# Design review: a minibinder against a DUF7226 domain-containing protein

The target was a DUF7226 domain-containing protein from Nostocales.

Target sequence: MFFCLFPLFQQTLNTKEINFKLSDESTDFLKKRHKIKILYFIRKILQCQVFYKTFESTLSNGEIPDKNEIIKIILSCNSKLNHKTADRRSSTVRRWIAWILSMISDE

Starting binder sequence: ENNFKMTEEDRIIKEVIKDMIQAYKKNGYDIEFLAEEFAELAEFMSPEEAKEFARIVISALKELGFNELAKELEEDFKKRFS

All structures and effects described here came from computation, not from experiment.

## 1. F38L

With F38L made in the starting binder, predicted binding to the target went down. Phe38, in the binder's second helix, had rested against target Trp96, and leucine still reached that residue. The smaller aliphatic side chain probably matched the broad indole surface less well than an aromatic ring did. The starting design remained the parent sequence.

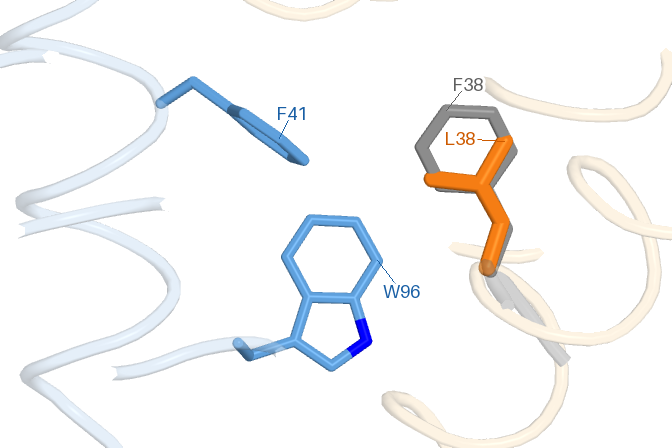
F38L beside target Phe41 and Trp96, with the old side chain in gray, the new one in orange and target residues in blue. Each close-up shows one of several predicted models, with close polar atoms joined by dashes; some don't hold up in repeat predictions, and the text doesn't count them.

## 2. S82G

Modelled binding, given S82G, stayed about level. Neither serine nor glycine at the binder's C-terminus made a lasting contact with the target, so there seemed to be little to lose, although the pose moved. The edit was not kept.

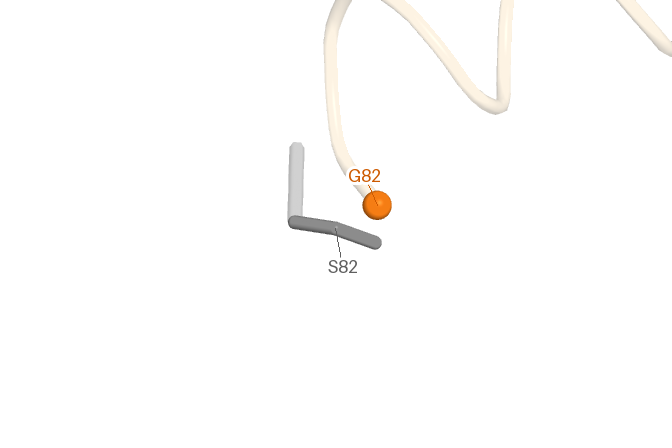
S82G, with no target residue near enough to be drawn.

## 3. D19G

The predicted affinity of the D19G mutant, set against the parent sequence, came out roughly even. Asp19, in the binder's first helix, had lain against target His34 and hydrogen-bonded to it, whereas glycine only grazed target Leu30. The binder repositioned, and the backbone of its Glu37 gained a hydrogen bond to target Trp96. Either that offset the loss or the original contact was worth little. Asp19 stayed.

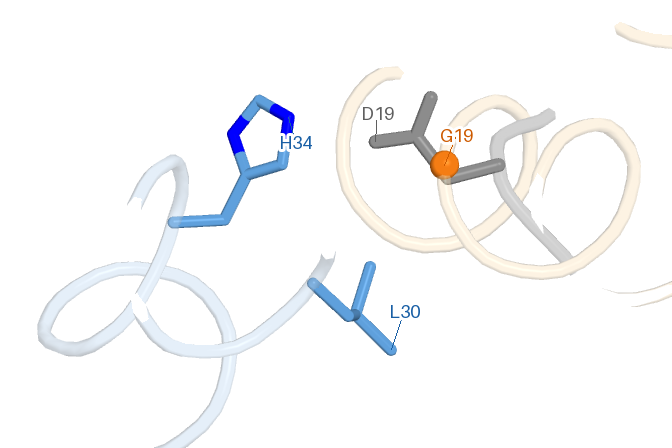
D19G with target Leu30 and His34.

## 4. Y24K

Introducing Y24K gave no real shift in computed binding. The binder settled differently, but neither tyrosine nor lysine at this first-helix position engaged the target consistently, which may explain why exchanging a ring for a charge mattered so little. The edit was set aside.

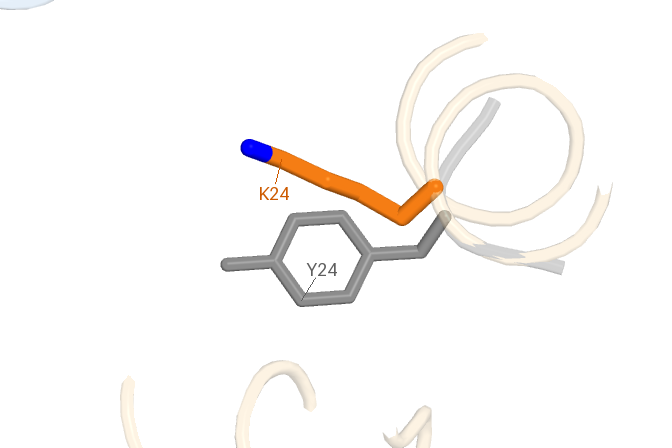
Y24K, with the old binder laid onto the new pose and no target residue within drawing range.

## 5. E40S

E40S, placed in the parent sequence, seemed inconsequential for predicted binding. Glu40, in the binder's second helix, had formed a salt bridge with target Arg95 and both touched and hydrogen-bonded to target Thr92. Serine retained only the packing against Thr92. The polar bonds may have barely repaid the cost of taking their partners out of water. Glu40 was retained.

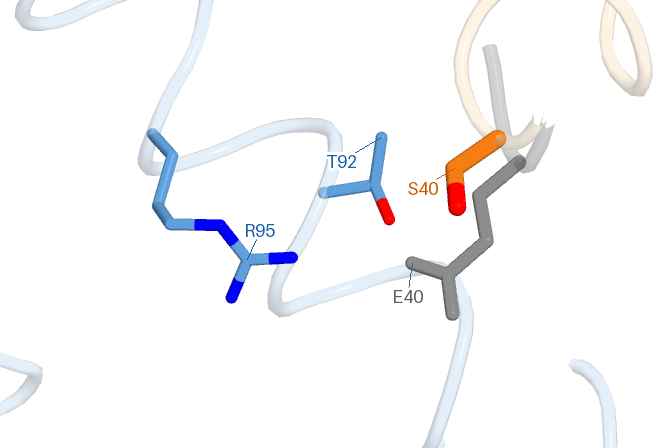
E40S next to target Thr92 and Arg95.

## 6. I12W

When I12W was made in the binder's first helix, expected binding stayed put. Tryptophan preserved the isoleucine's contacts with target Lys37 and Tyr40 and extended to target Ile36. In the altered pose, binder Asp19 met target Leu30 and formed a salt bridge with target Arg33, and binder Leu34 reached target Phe20, while binder Glu9 lost its hydrogen bond to target Tyr40. The wider footprint brought no evident benefit, and the edit was dropped.

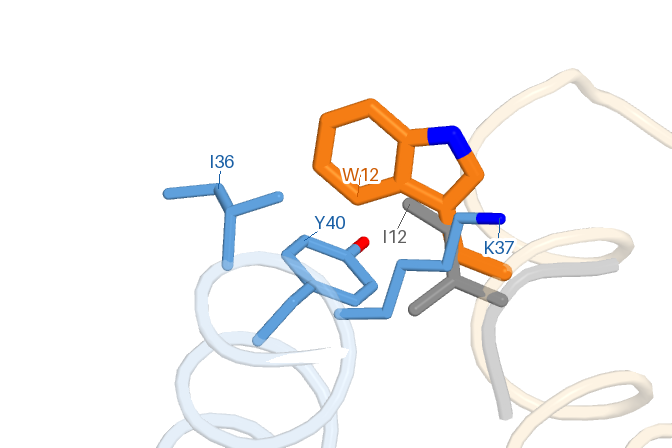
I12W among target Ile36, Lys37 and Tyr40.

## 7. V16N

Predicted binding, given V16N, dropped sharply. Val16, in the binder's first helix, had nestled against target Lys37, Ile38 and Phe41. Asparagine still met Lys37 and Phe41 and added a hydrogen bond to the Lys37 backbone, but it lost Ile38. As the pose changed, binder Asp19 gained a salt bridge with target Lys37 and stopped packing against target His34.

The likely cost was burying a polar amide in a largely hydrophobic patch, which the new polar bonds could not make up for. The parent sequence kept Val16.

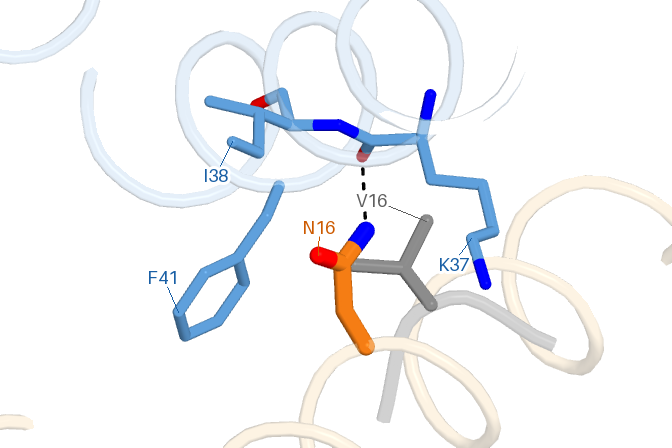
V16N with target Lys37, Ile38 and Phe41.

## 8. I13F

The computed affinity of the I13F mutant came out far behind that of the parent sequence. Ile13, also in the binder's first helix, had contacted target Phe41 and Lys44, and phenylalanine added target Tyr40 to these. Binder Ile17 also reached target Phe41, and binder Tyr24 touched target Cys4 and hydrogen-bonded to its backbone.

These gains did not explain the result. One possibility was that the larger, rigid ring fitted poorly in a space suited to isoleucine. The edit was rejected.

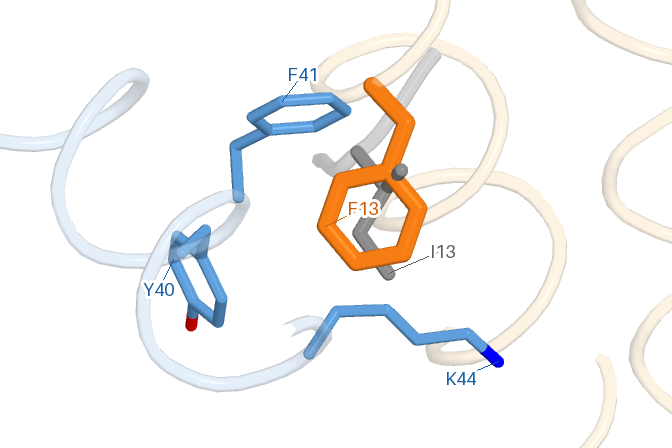
I13F beside target Tyr40, Phe41 and Lys44.

## 9. D19M

Introducing D19M produced no appreciable change in modelled binding. Methionine lay against target His34 without the aspartate's hydrogen bond, and binder Glu15 gained packing against target Lys37. Together with the glycine mutant, this suggested that the bond to His34 was dispensable. The parent sequence was unchanged.

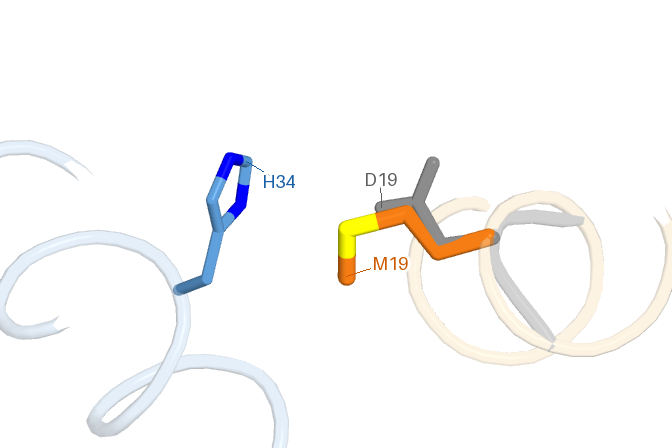
D19M and target His34, with the old binder superimposed on the new pose.

## 10. Y29F

Y29F appeared to make little difference to predicted binding. Tyr29, in a binder loop, had only brushed target Asn14, and phenylalanine held no persistent contact once the binder had resettled. The hydroxyl therefore seemed unimportant to the interface. The edit was not carried forward.

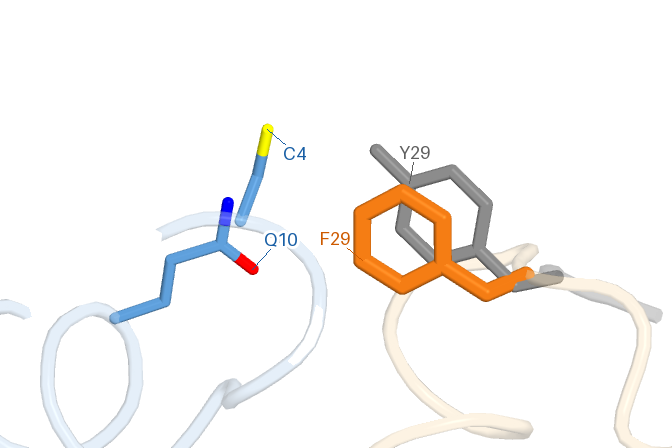
Y29F near target Cys4 and Gln10, with the old binder laid onto the new pose.

## 11. D19E

With D19E in the binder, computed binding stayed about where it was. Despite some movement of the pose, the longer glutamate reproduced both the packing and the hydrogen bond with target His34. Glycine, methionine and glutamate had now all performed much like aspartate, marking binder position 19 as tolerant. Asp19 again stayed.

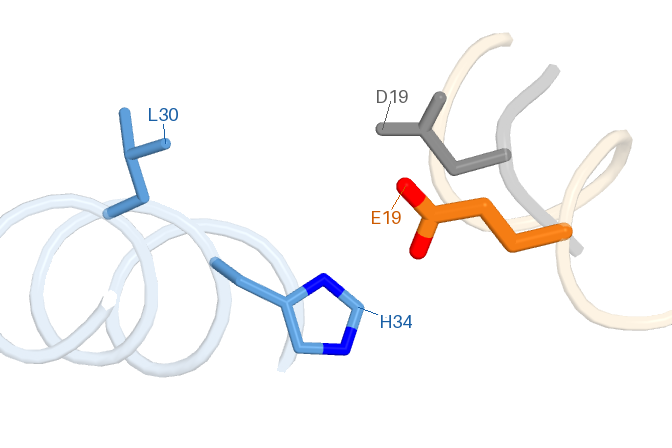
D19E alongside target Leu30 and His34.

## 12. E15I

Expected binding, given E15I, held level. Glu15, in the binder's first helix, had formed a salt bridge with target Lys37, and isoleucine leaned against that lysine instead. The pose moved, and binder Asp19 lost its packing against target His34. Nonpolar contact with the lysine's long carbon chain may have stood in for the charge pair. The edit was not adopted.

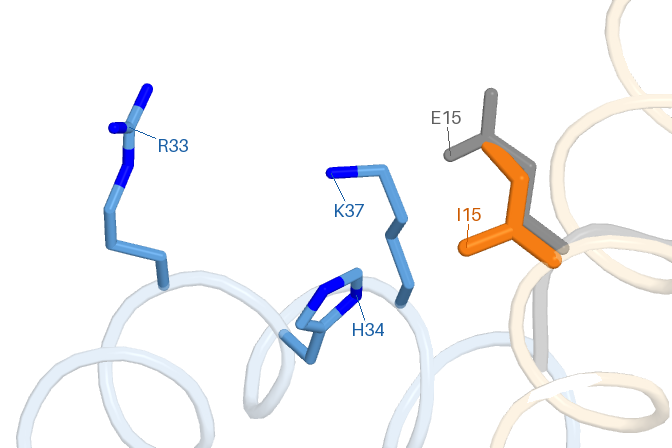
E15I with target Arg33, His34 and Lys37.

## 13. A23K

The predicted affinity of the A23K mutant, set against the parent sequence, came out ahead. Neither alanine nor lysine at this first-helix position made a stable contact with the target, so direct contacts did not account for the gain. The binder did change its placement, and an indirect effect on pose or overall charge was possible. A23K became part of the parent sequence.

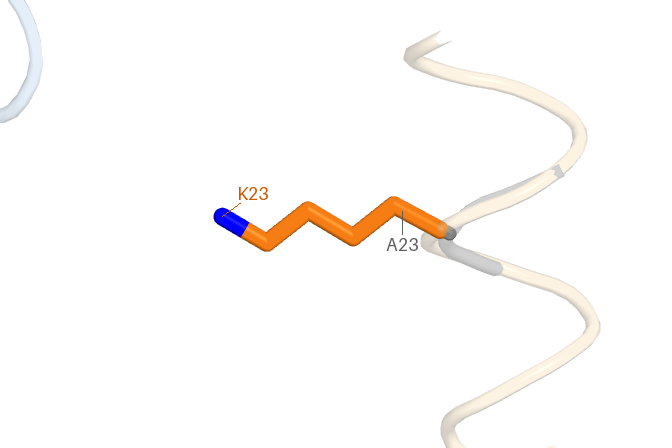
A23K, with the old binder overlaid on the new pose and no target residue close enough to appear.

## 14. E9K

Introducing E9K into the new parent sequence brought no clear shift in modelled binding. Glu9, in the binder's first helix, rested against target Tyr40 without a hydrogen bond in this background, and lysine did the same. Both side chains offer methylene groups to an aromatic ring, which may be why reversing the charge was tolerated. The edit was left out.

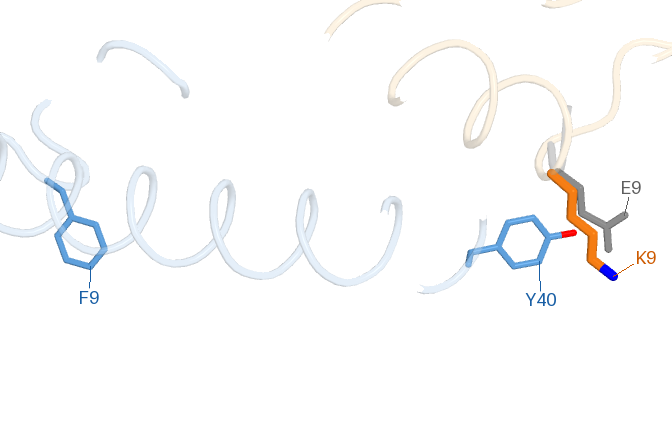
E9K near target Phe9 and Tyr40.

## 15. M45Y

M45Y, placed in the parent sequence, was predicted to favor binding. Met45, in the loop after the binder's second helix, had made no sustained contact with the target. Tyrosine settled against target Ile45, Cys48 and Phe51 and hydrogen-bonded to the backbone of that isoleucine.

The ring plausibly extended the hydrophobic cluster already formed by binder Leu41 and Phe44, with the hydrogen bond helping to hold it in place, although this mutant could not separate the two contributions. M45Y joined A23K in the parent sequence.

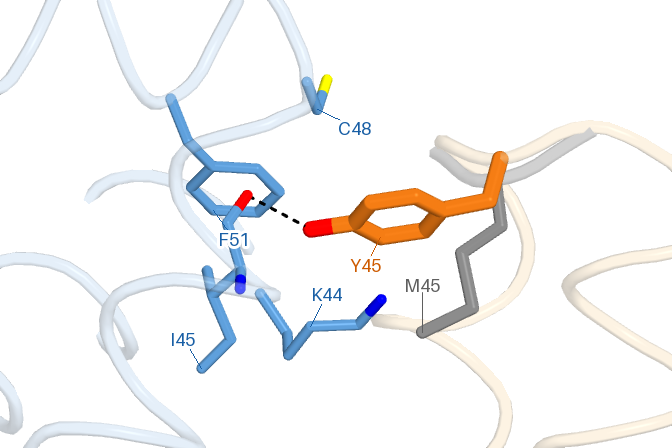
M45Y with target Lys44, Ile45, Cys48 and Phe51, the old binder laid onto the new pose.

## 16. E37A

When E37A was made in this binder, computed binding stayed put. Glu37, in the binder's second helix, had lain along target Arg95 and formed a salt bridge with it. Alanine gave up both interactions, while its backbone hydrogen-bonded to target Trp96. As with E40S, one bridge to Arg95 seemed expendable, perhaps because the other glutamate remained. Glu37 was kept.

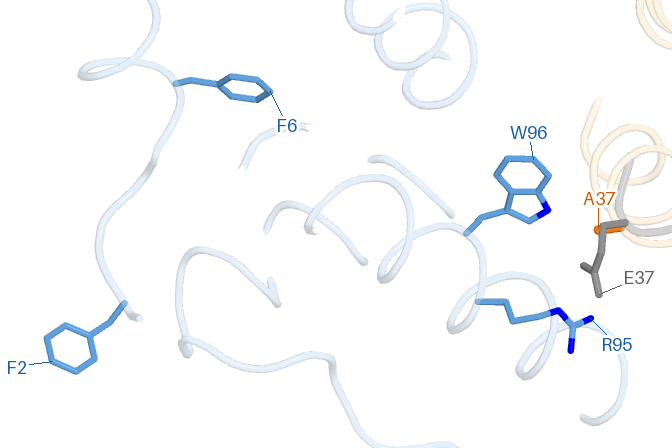
E37A with target Phe2, Phe6, Arg95 and Trp96.

## 17. E15D

Predicted binding, given E15D, remained essentially level. In this parent sequence, binder Glu15 both packed against target Lys37 and paired with its charge, whereas the shorter aspartate kept only the salt bridge. Since isoleucine had earlier managed with packing alone, neither interaction looked individually essential. The edit was not retained.

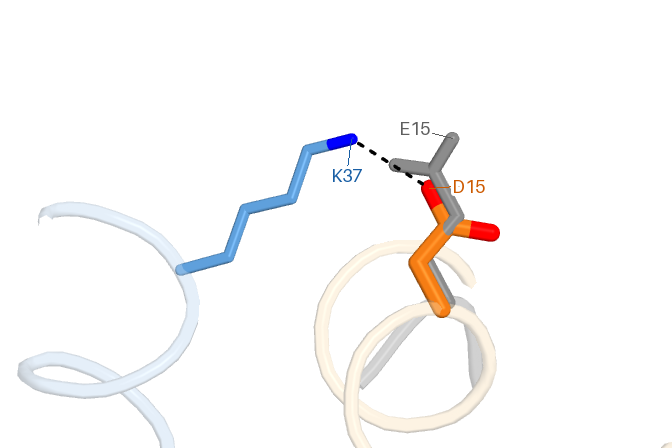
E15D beside target Lys37.

## 18. E9K with A23K+M45Y

The modelled affinity of the E9K mutant, now set against the A23K+M45Y parent sequence, came out about even. This time binder Glu9 had a hydrogen bond to target Tyr40 as well as packing, and lysine preserved only the packing. The bond apparently added little, and Glu9 stayed.

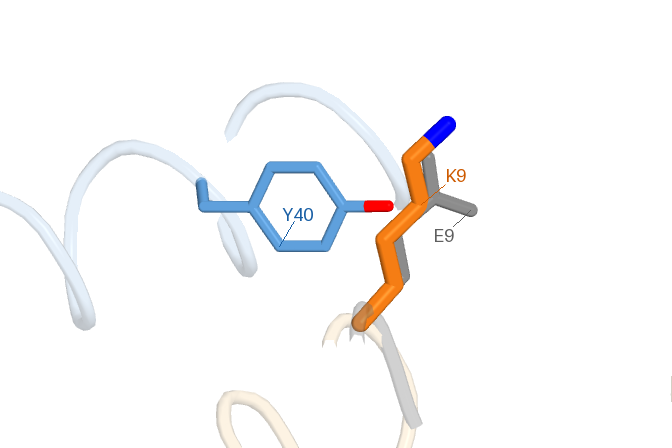
E9K beside target Tyr40.

## Final design

The best design was A23K+M45Y, which was predicted to bind better than the starting binder and had a confidently modelled interface.

Final binder sequence: ENNFKMTEEDRIIKEVIKDMIQKYKKNGYDIEFLAEEFAELAEFYSPEEAKEFARIVISALKELGFNELAKELEEDFKKRFS

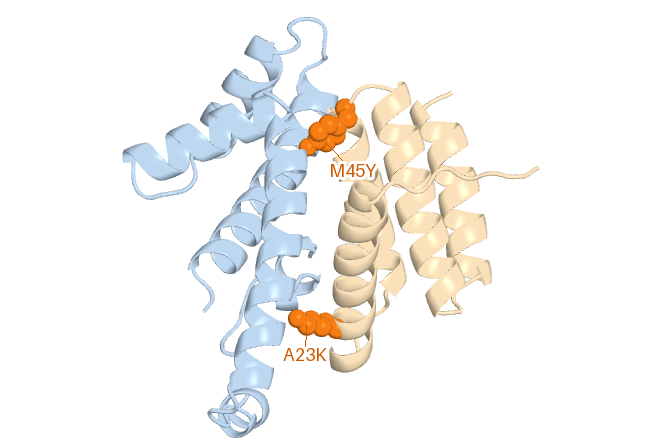
The whole final complex, with the target in pale blue, the binder in pale orange and the side chains changed by A23K+M45Y as orange spheres.

## What this target wants from a binder

The predictions favored a closely fitted hydrophobic interface. On the binder's first helix, that meant branched aliphatic side chains: Ile13 against target Tyr40 and Phe41, and Val16 against target Lys37, Ile38 and Phe41. Further along, they favored aromatics, with binder Phe38 against target Trp96 and binder Tyr45 against target Ile45, Cys48 and Phe51, where it also bonded to the target backbone. Lysine was preferred to alanine at binder position 23, for reasons that remained unclear.

Binder Met20, Leu41, Phe44 and Phe53 supplied further hydrophobic contact, and binder Glu43 paired with target Arg88 and Arg89. None of these was edited, so the case for keeping them rested on the modelled structure alone.

The binder's acidic positions 9, 15, 19, 37 and 40 each tolerated the single edits tried, as did positions 12, 24, 29 and 82, though these edits were never combined. The predictions argued most strongly against a polar amide at binder position 16 and a bulky ring at 13, and also against trading the ring at 38 for leucine. Added contacts alone were no assurance of better predicted binding.